# Antibody variants against a bacterial YcfA family protein

The target is a bacterial YcfA family protein: MSKRDKLWQKANSSPQNLTFNEFETLLEQSGWKFSRQKGSHRLWYSPNGQPLPIQPRKDGKAKPYQVQQFIKYQQEEE

The starting antibody Fv, numbered sequentially along each chain, is: VH: QVQLQESGPGLVKPSQTLSLTCSFSGFSLSTINVGVGWIRQPSGKGLEWLAHIWYNDDKYYNPSLKSRLTISKDTSKNQVSLKITSVTAADTAVYFCAHLSDLIDAMVYWGQGTLVTVSS VL: DIQMTQSTSSLSASVGDRVTITCRASQSIFGGVNWYQQKPGKAVKLLIYYTDILQSGVPSRFSGSGSGTDYTLTISSLQQEDFATYFCQQVFDSAPTFGQGTKLEIK

A model of the two together, with the target as the first chain:
Amino acid sequence: MSKRDKLWQKANSSPQNLTFNEFETLLEQSGWKFSRQKGSHRLWYSPNGQPLPIQPRKDGKAKPYQVQQFIKYQQEEE
Amino acid sequence: QVQLQESGPGLVKPSQTLSLTCSFSGFSLSTINVGVGWIRQPSGKGLEWLAHIWYNDDKYYNPSLKSRLTISKDTSKNQVSLKITSVTAADTAVYFCAHLSDLIDAMVYWGQGTLVTVSS
Amino acid sequence: DIQMTQSTSSLSASVGDRVTITCRASQSIFGGVNWYQQKPGKAVKLLIYYTDILQSGVPSRFSGSGSGTDYTLTISSLQQEDFATYFCQQVFDSAPTFGQGTKLEIK
Repeated sequence: MSKRDKLWQKANSSPQNLTFNEFETLLEQSGWKFSRQKGSHRLWYSPNGQPLPIQPRKDGKAKPYQVQQFIKYQQEEE
Repeated sequence: QVQLQESGPGLVKPSQTLSLTCSFSGFSLSTINVGVGWIRQPSGKGLEWLAHIWYNDDKYYNPSLKSRLTISKDTSKNQVSLKITSVTAADTAVYFCAHLSDLIDAMVYWGQGTLVTVSS
Repeated sequence: DIQMTQSTSSLSASVGDRVTITCRASQSIFGGVNWYQQKPGKAVKLLIYYTDILQSGVPSRFSGSGSGTDYTLTISSLQQEDFATYFCQQVFDSAPTFGQGTKLEIK
């Protein structure tokens, strides 16, 4: 399995355990583009131009609702 | 069951320091991703965020009030305190504390509020 | 500072009505909007976070939508217990701000 496929499976099965670095790697490997950082928010755009601001939890993990929003956009964009 | 209760002096004279305490149960500030915040509501006006403190002692203050605010926690007592220095009539409001979640970026559970009046 | 505007301060409706409450941000906030319910003598209650995610225990008649600067809270069939004041809140930046509130009253 590719790195992207492993991260995709982790995001779907255990989003609460995905690290913020893992989440950004998954975004990059899914064709998303980082735009800019504003404070703690890092703004990413999907291949279709959908914006997603993300920021880490204080424990360094991704926020599950932001991972879920990414998954929703991926499923809608195929 | 999560509960929060605000306590304060009720009446404070101008130029004094306002001290507020949030006592809570059903959660602990030893739990990761949890915080407690303070919000106020002047009569007939909207809600204004004042400050919040996280489980790891990270503190955030409303920039327009930062010089007058001090937030602190006592994890063993399940209490969070807010001090507001040099109060004026503009500080008259109902003061709320709330449970915060770093997981969803929301004020999930609120206390019922306590009225503080600043009057000479 | 990101300002949140609820242009309607008071709204009258009847049980069973579909009600829409609007909130406008002074700049794009990319879905970082929460909705709260306030009743006299009761604790403020979180209804919806991040535009459209329903908080646990909140009835499914509540829903949220919006993008950019324009966001809405919808109650699909108003119940007796829904008469309250509703606030939006942005959480896009580090200084969360609230709308002024919309009071929903019995017609």

All structures and effects on binding are computed, not measured by experiment.

## Heavy-chain L103N

Is L103N expected to keep, gain or lose binding relative to the starting design? It is likely to lose a great deal. In CDR-H3, Leu103 packs against target Arg57, whereas asparagine hydrogen-bonds to it. Heavy-chain Asn33 also gains contacts with target Arg57 and Asp59, but these apparently cannot replace leucine's nonpolar packing. The starting design remains the parent, the best design so far.

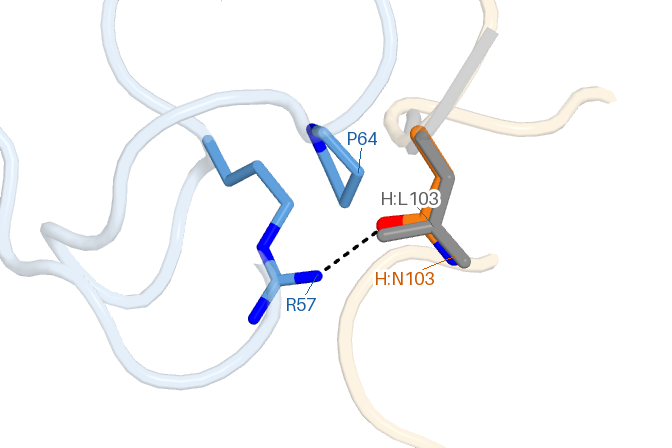
Heavy-chain L103N beside target Arg57 and Pro64, with the old side chain gray, the new one orange and target residues blue. In every panel, a dashed line is a polar contact in that particular model; the discussion ignores those that don't recur across predictions.

## Heavy-chain L103D

Does L103D show higher predicted affinity than the parent? No, lower. Aspartate trades the packing on target Arg57 for a salt bridge, and heavy-chain Asn33 gains the same contacts as before. The loss is smaller than with asparagine, suggesting that charge pairing partly offsets the missing nonpolar surface. Leucine stays.

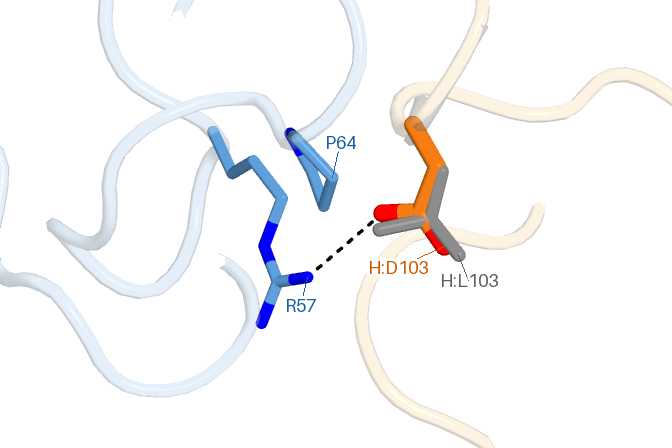
Heavy-chain L103D beside target Arg57 and Pro64.

## Heavy-chain D102Q

D102Q binds better than the parent: agree or disagree? Disagree; it is predicted to bind far worse. Asp102 in CDR-H3 rests against target Arg57, hydrogen-bonds to the backbone of target Lys58, and holds target Lys63 through a salt bridge and a backbone hydrogen bond. Removing its charge plausibly weakens this network, but the mutant cannot be placed reliably, so its contacts are unknown.

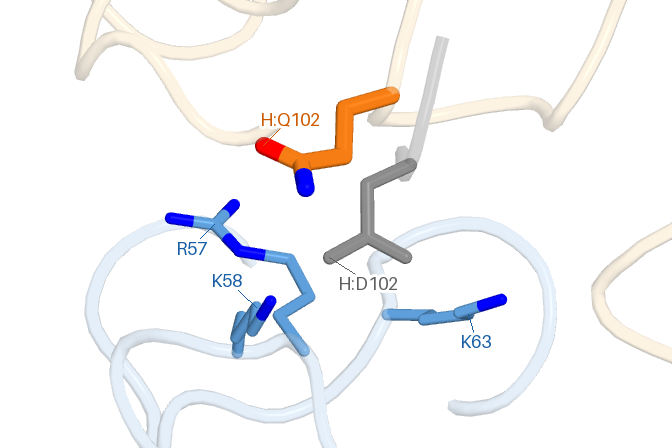
Heavy-chain D102Q with target Arg57, Lys58 and Lys63.

## Light-chain A95P

Should we expect A95P to keep, gain or lose binding? It is likely to gain, and becomes the parent. Neither residue at this CDR-L3 position touches the target consistently, so contacts do not explain the result. Proline restricts the backbone and may steady the loop.

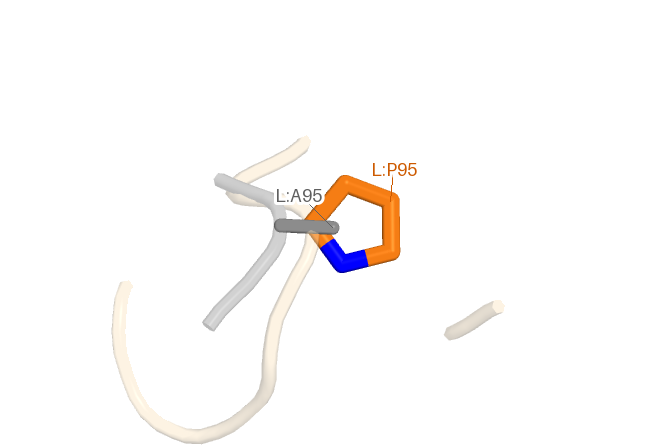
Light-chain A95P, with no target residue close enough to draw.

## Heavy-chain N56D

Does N56D enhance affinity over the parent? No, predicted affinity falls. Asn56 in CDR-H2 only grazes target Lys58. Aspartate forms a salt bridge with that lysine, but heavy-chain Tyr60 loses its hydrogen bond to it. The lysine already pairs with heavy-chain Asp58, so a second acid may disturb a good arrangement.

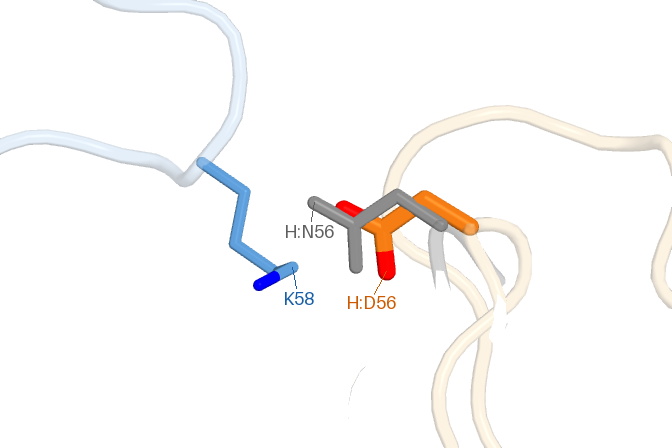
Heavy-chain N56D beside target Lys58.

## Light-chain Q27Y

Would you agree that Q27Y makes a better binder than the parent? The prediction is that they are about equal, so the parent stays. In this comparison, both glutamine and tyrosine in CDR-L1 merely brush target Lys38, and the ring seems to add nothing useful.

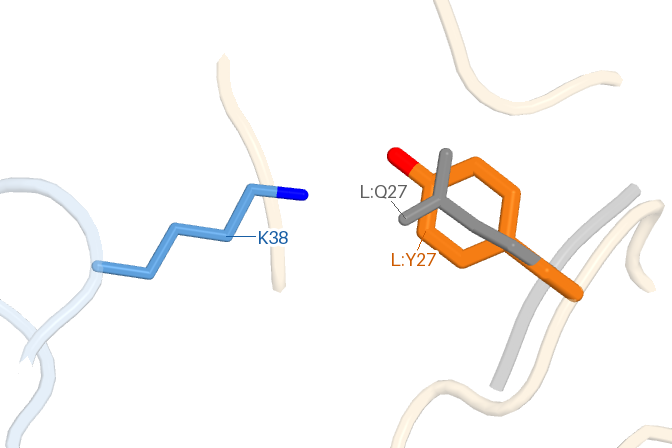
Light-chain Q27Y beside target Lys38.

## Light-chain V91L

Is binding likely to hold, rise or fall with V91L? It is expected to fall. Val91 in CDR-L3 lightly touches target His41, while leucine makes no lasting target contact. Light-chain Phe30 exchanges target Pro51 for Arg36, and heavy-chain Asp102 and Ile104 gain packing on target Lys58 and Tyr65, respectively. The longer side chain may nudge neighboring loops into a poorer fit.

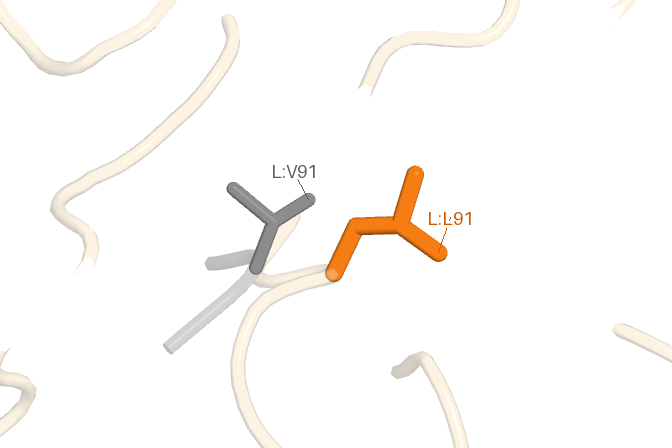
Light-chain V91L, with no target residue near enough to show.

## Heavy-chain N33D

Does N33D have greater predicted affinity than the parent? Yes, and it is carried forward alongside light-chain A95P. Asn33 in CDR-H1 scarcely reaches target Arg57 and Asp59. Aspartate forms a salt bridge with the arginine, which apparently outweighs sitting near the like charge of target Asp59. Unlike heavy-chain L103D, this edit supplies the acid without sacrificing the leucine.

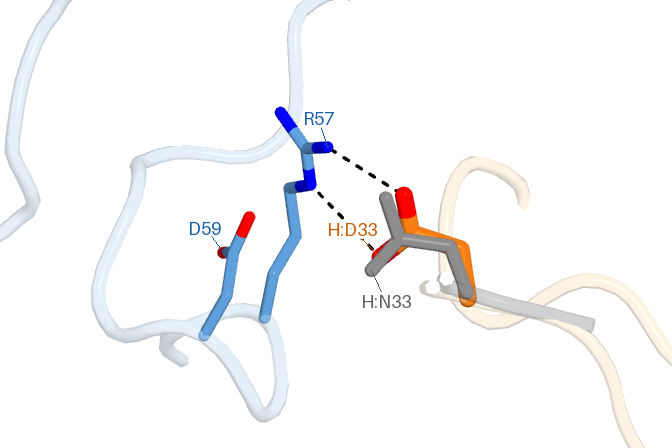
Heavy-chain N33D with target Arg57 and Asp59.

## Light-chain G31R

G31R improves on the parent: agree or disagree? Agree; it is predicted to bind better and becomes the parent. Gly31 in CDR-L1 has no stable target contact, whereas arginine lies against target Gln69 and hydrogen-bonds to it. Heavy-chain Leu103 gains packing on target Pro64, and target Tyr65 packs against heavy-chain Asp105 while losing light-chain Tyr49 and Ile53. Reaching the glutamine probably helps, though these shifts may also contribute.

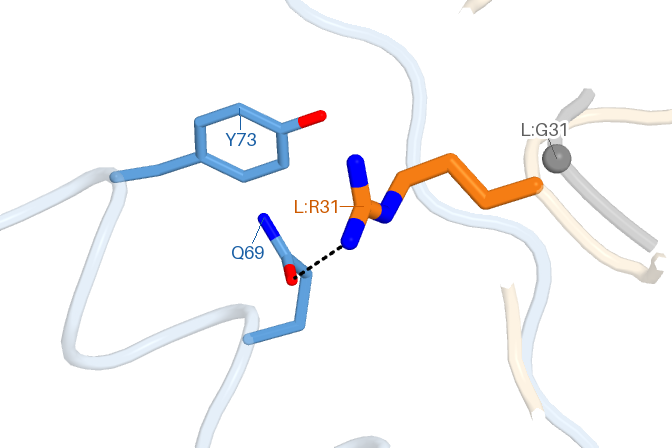
Light-chain G31R with target Gln69 and Tyr73.

## Light-chain F30I

Would F30I keep, gain or lose binding? It is predicted to lose heavily. Phe30 in CDR-L1 covers a hydrophobic patch formed by target Leu43, Pro51 and Pro53, and isoleucine reaches only the prolines. Other contacts go too: light-chain Gln27 with target Lys38, light-chain Phe92 packing with target His41, and heavy-chain Leu103 with target Pro64. The ring may help seat the wider interface.

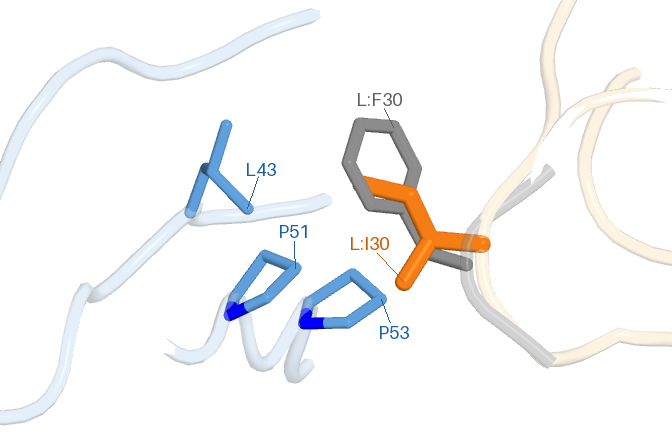
Light-chain F30I with target Leu43, Pro51 and Pro53.

## Heavy-chain W54H

Does W54H raise affinity above the parent's? No, computed affinity drops. Trp54 in CDR-H2 presses against target Lys58, which histidine hardly reaches. Heavy-chain Asp102 also loses its hydrogen bond to that lysine's backbone, and heavy-chain Leu103 leaves target Pro64. The broad indole probably supports the lysine's aliphatic stem better than a small polar ring.

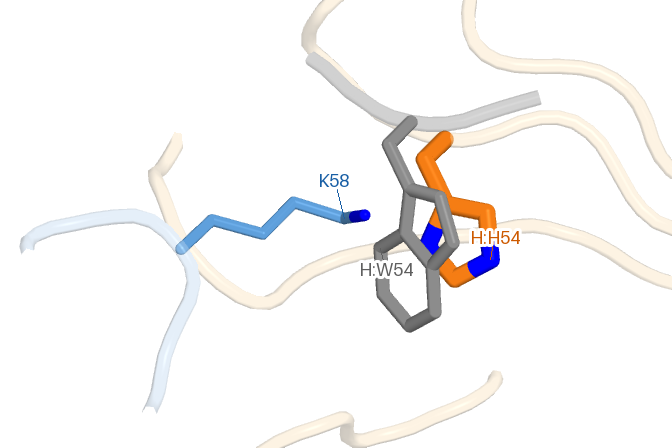
Heavy-chain W54H beside target Lys58.

## Heavy-chain Y55H

Suppose someone says Y55H binds better than the parent; should you agree? No, it is modelled to bind worse. Both rings at this CDR-H2 position lie against target Lys58, but the mutant loses the salt bridges from heavy-chain Asp58 to that lysine and from light-chain Asp93 to target Lys38. Tyrosine may maintain the geometry those pairs need.

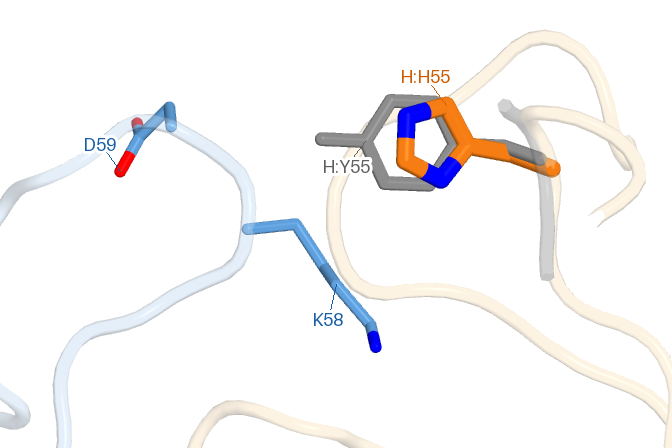
Heavy-chain Y55H with target Lys58 and Asp59.

## Light-chain F30V

What is expected of F30V: binding kept, gained or lost? A large loss is likely. Valine still touches target Leu43, Pro51 and Pro53, as phenylalanine does. Elsewhere, packing around target Tyr65 rearranges, light-chain Arg31 meets target Pro53, and heavy-chain Leu103 loses target Pro64. These contacts do not readily explain so large a drop; valine presumably buries less of the same patch.

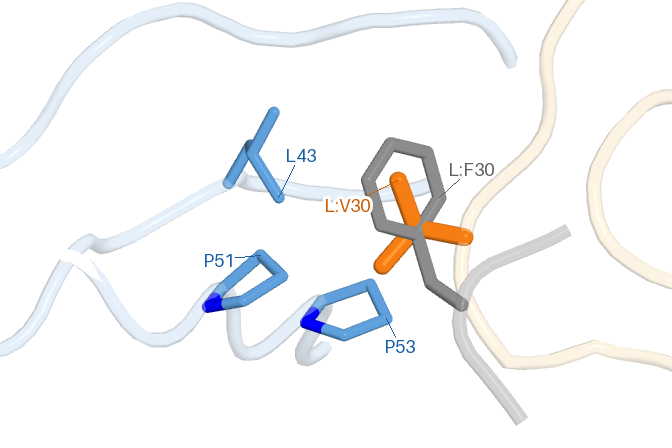
Light-chain F30V with target Leu43, Pro51 and Pro53.

## Light-chain F30R

Is affinity enhanced in the F30R mutant? No, it is predicted to be greatly diminished. Of phenylalanine's partners, arginine retains only target Pro53, and it brings a positive charge near target Arg36. Repulsion probably compounds the poor hydrophobic coverage suspected for isoleucine and valine.

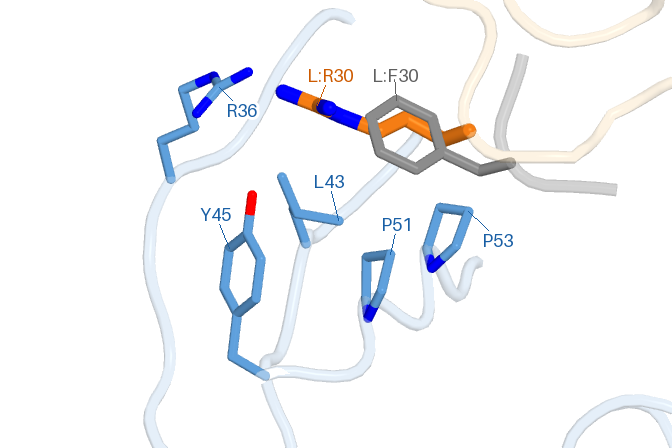
Light-chain F30R with target Arg36, Leu43, Tyr45, Pro51 and Pro53.

## Heavy-chain D102W

D102W is a stronger binder than the parent: agree or disagree? Disagree; its computed binding is far weaker. Tryptophan spreads across target Gln55, Arg57, Lys58 and Lys63 and hydrogen-bonds to the backbone of target Pro56. However, it gives up aspartate's salt bridge to target Lys63 and hydrogen bond to the backbone of target Lys58. That second lysine gains contacts with heavy-chain Asp33 but loses its polar links to heavy-chain Asp58 and Tyr60. Together with D102Q, this suggests that the site needs a compact acid more than extra surface.

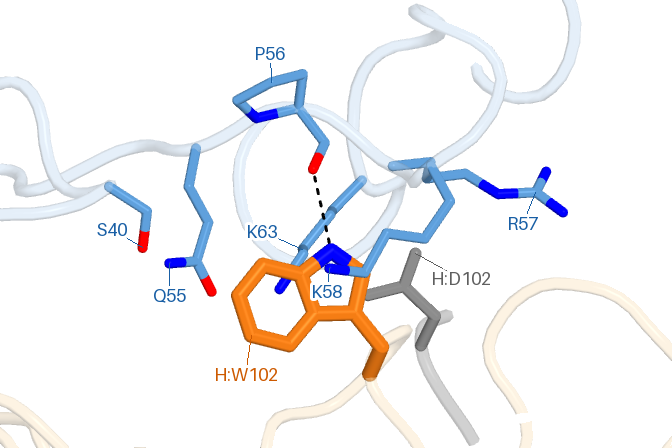
Heavy-chain D102W with target Gln55, Pro56, Arg57, Lys58 and Lys63.

## Heavy-chain N33D with light-chain G31R+A95P

The best design of the series carries these three edits and is predicted to bind far better than the start, with a confidently modelled interface.

Its sequence is: VH: QVQLQESGPGLVKPSQTLSLTCSFSGFSLSTIDVGVGWIRQPSGKGLEWLAHIWYNDDKYYNPSLKSRLTISKDTSKNQVSLKITSVTAADTAVYFCAHLSDLIDAMVYWGQGTLVTVSS VL: DIQMTQSTSSLSASVGDRVTITCRASQSIFRGVNWYQQKPGKAVKLLIYYTDILQSGVPSRFSGSGSGTDYTLTISSLQQEDFATYFCQQVFDSPPTFGQGTKLEIK

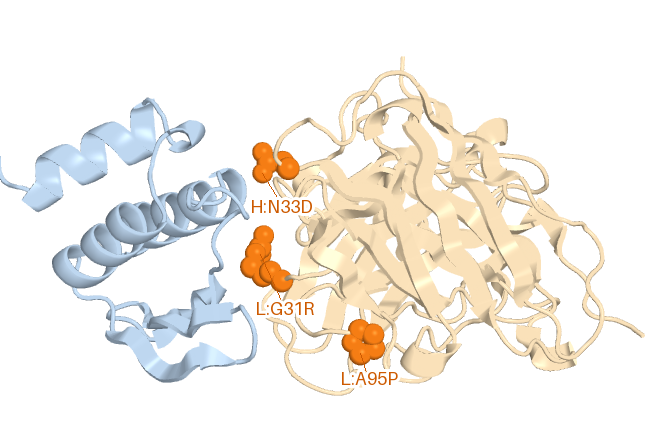
The final complex, with the target pale blue, the binder pale orange and side chains that differ from the start as orange spheres.

Against the target's basic Arg57, Lys58 and Lys63, the predictions favor well-placed acids backed by nonpolar packing. Heavy-chain Asp33 and Asp102 supply charge, as do the unvaried Asp58 and Asp105, while heavy-chain Leu103, Trp54 and Tyr55 provide the packing. On the light chain, they favor aromatic Phe30 over the target's hydrophobic patch, long, hydrogen-bonding Arg31 at target Gln69, and Pro95 within CDR-L3.

The predictions argue against aliphatic or positive replacements for light-chain Phe30, leucine in place of light-chain Val91, and, on the heavy chain, a neutral residue at 102, a polar one at 103, histidine at 54 or 55, or another acid at 56. A new salt bridge appears to help only when existing packing and hydrogen bonds survive it.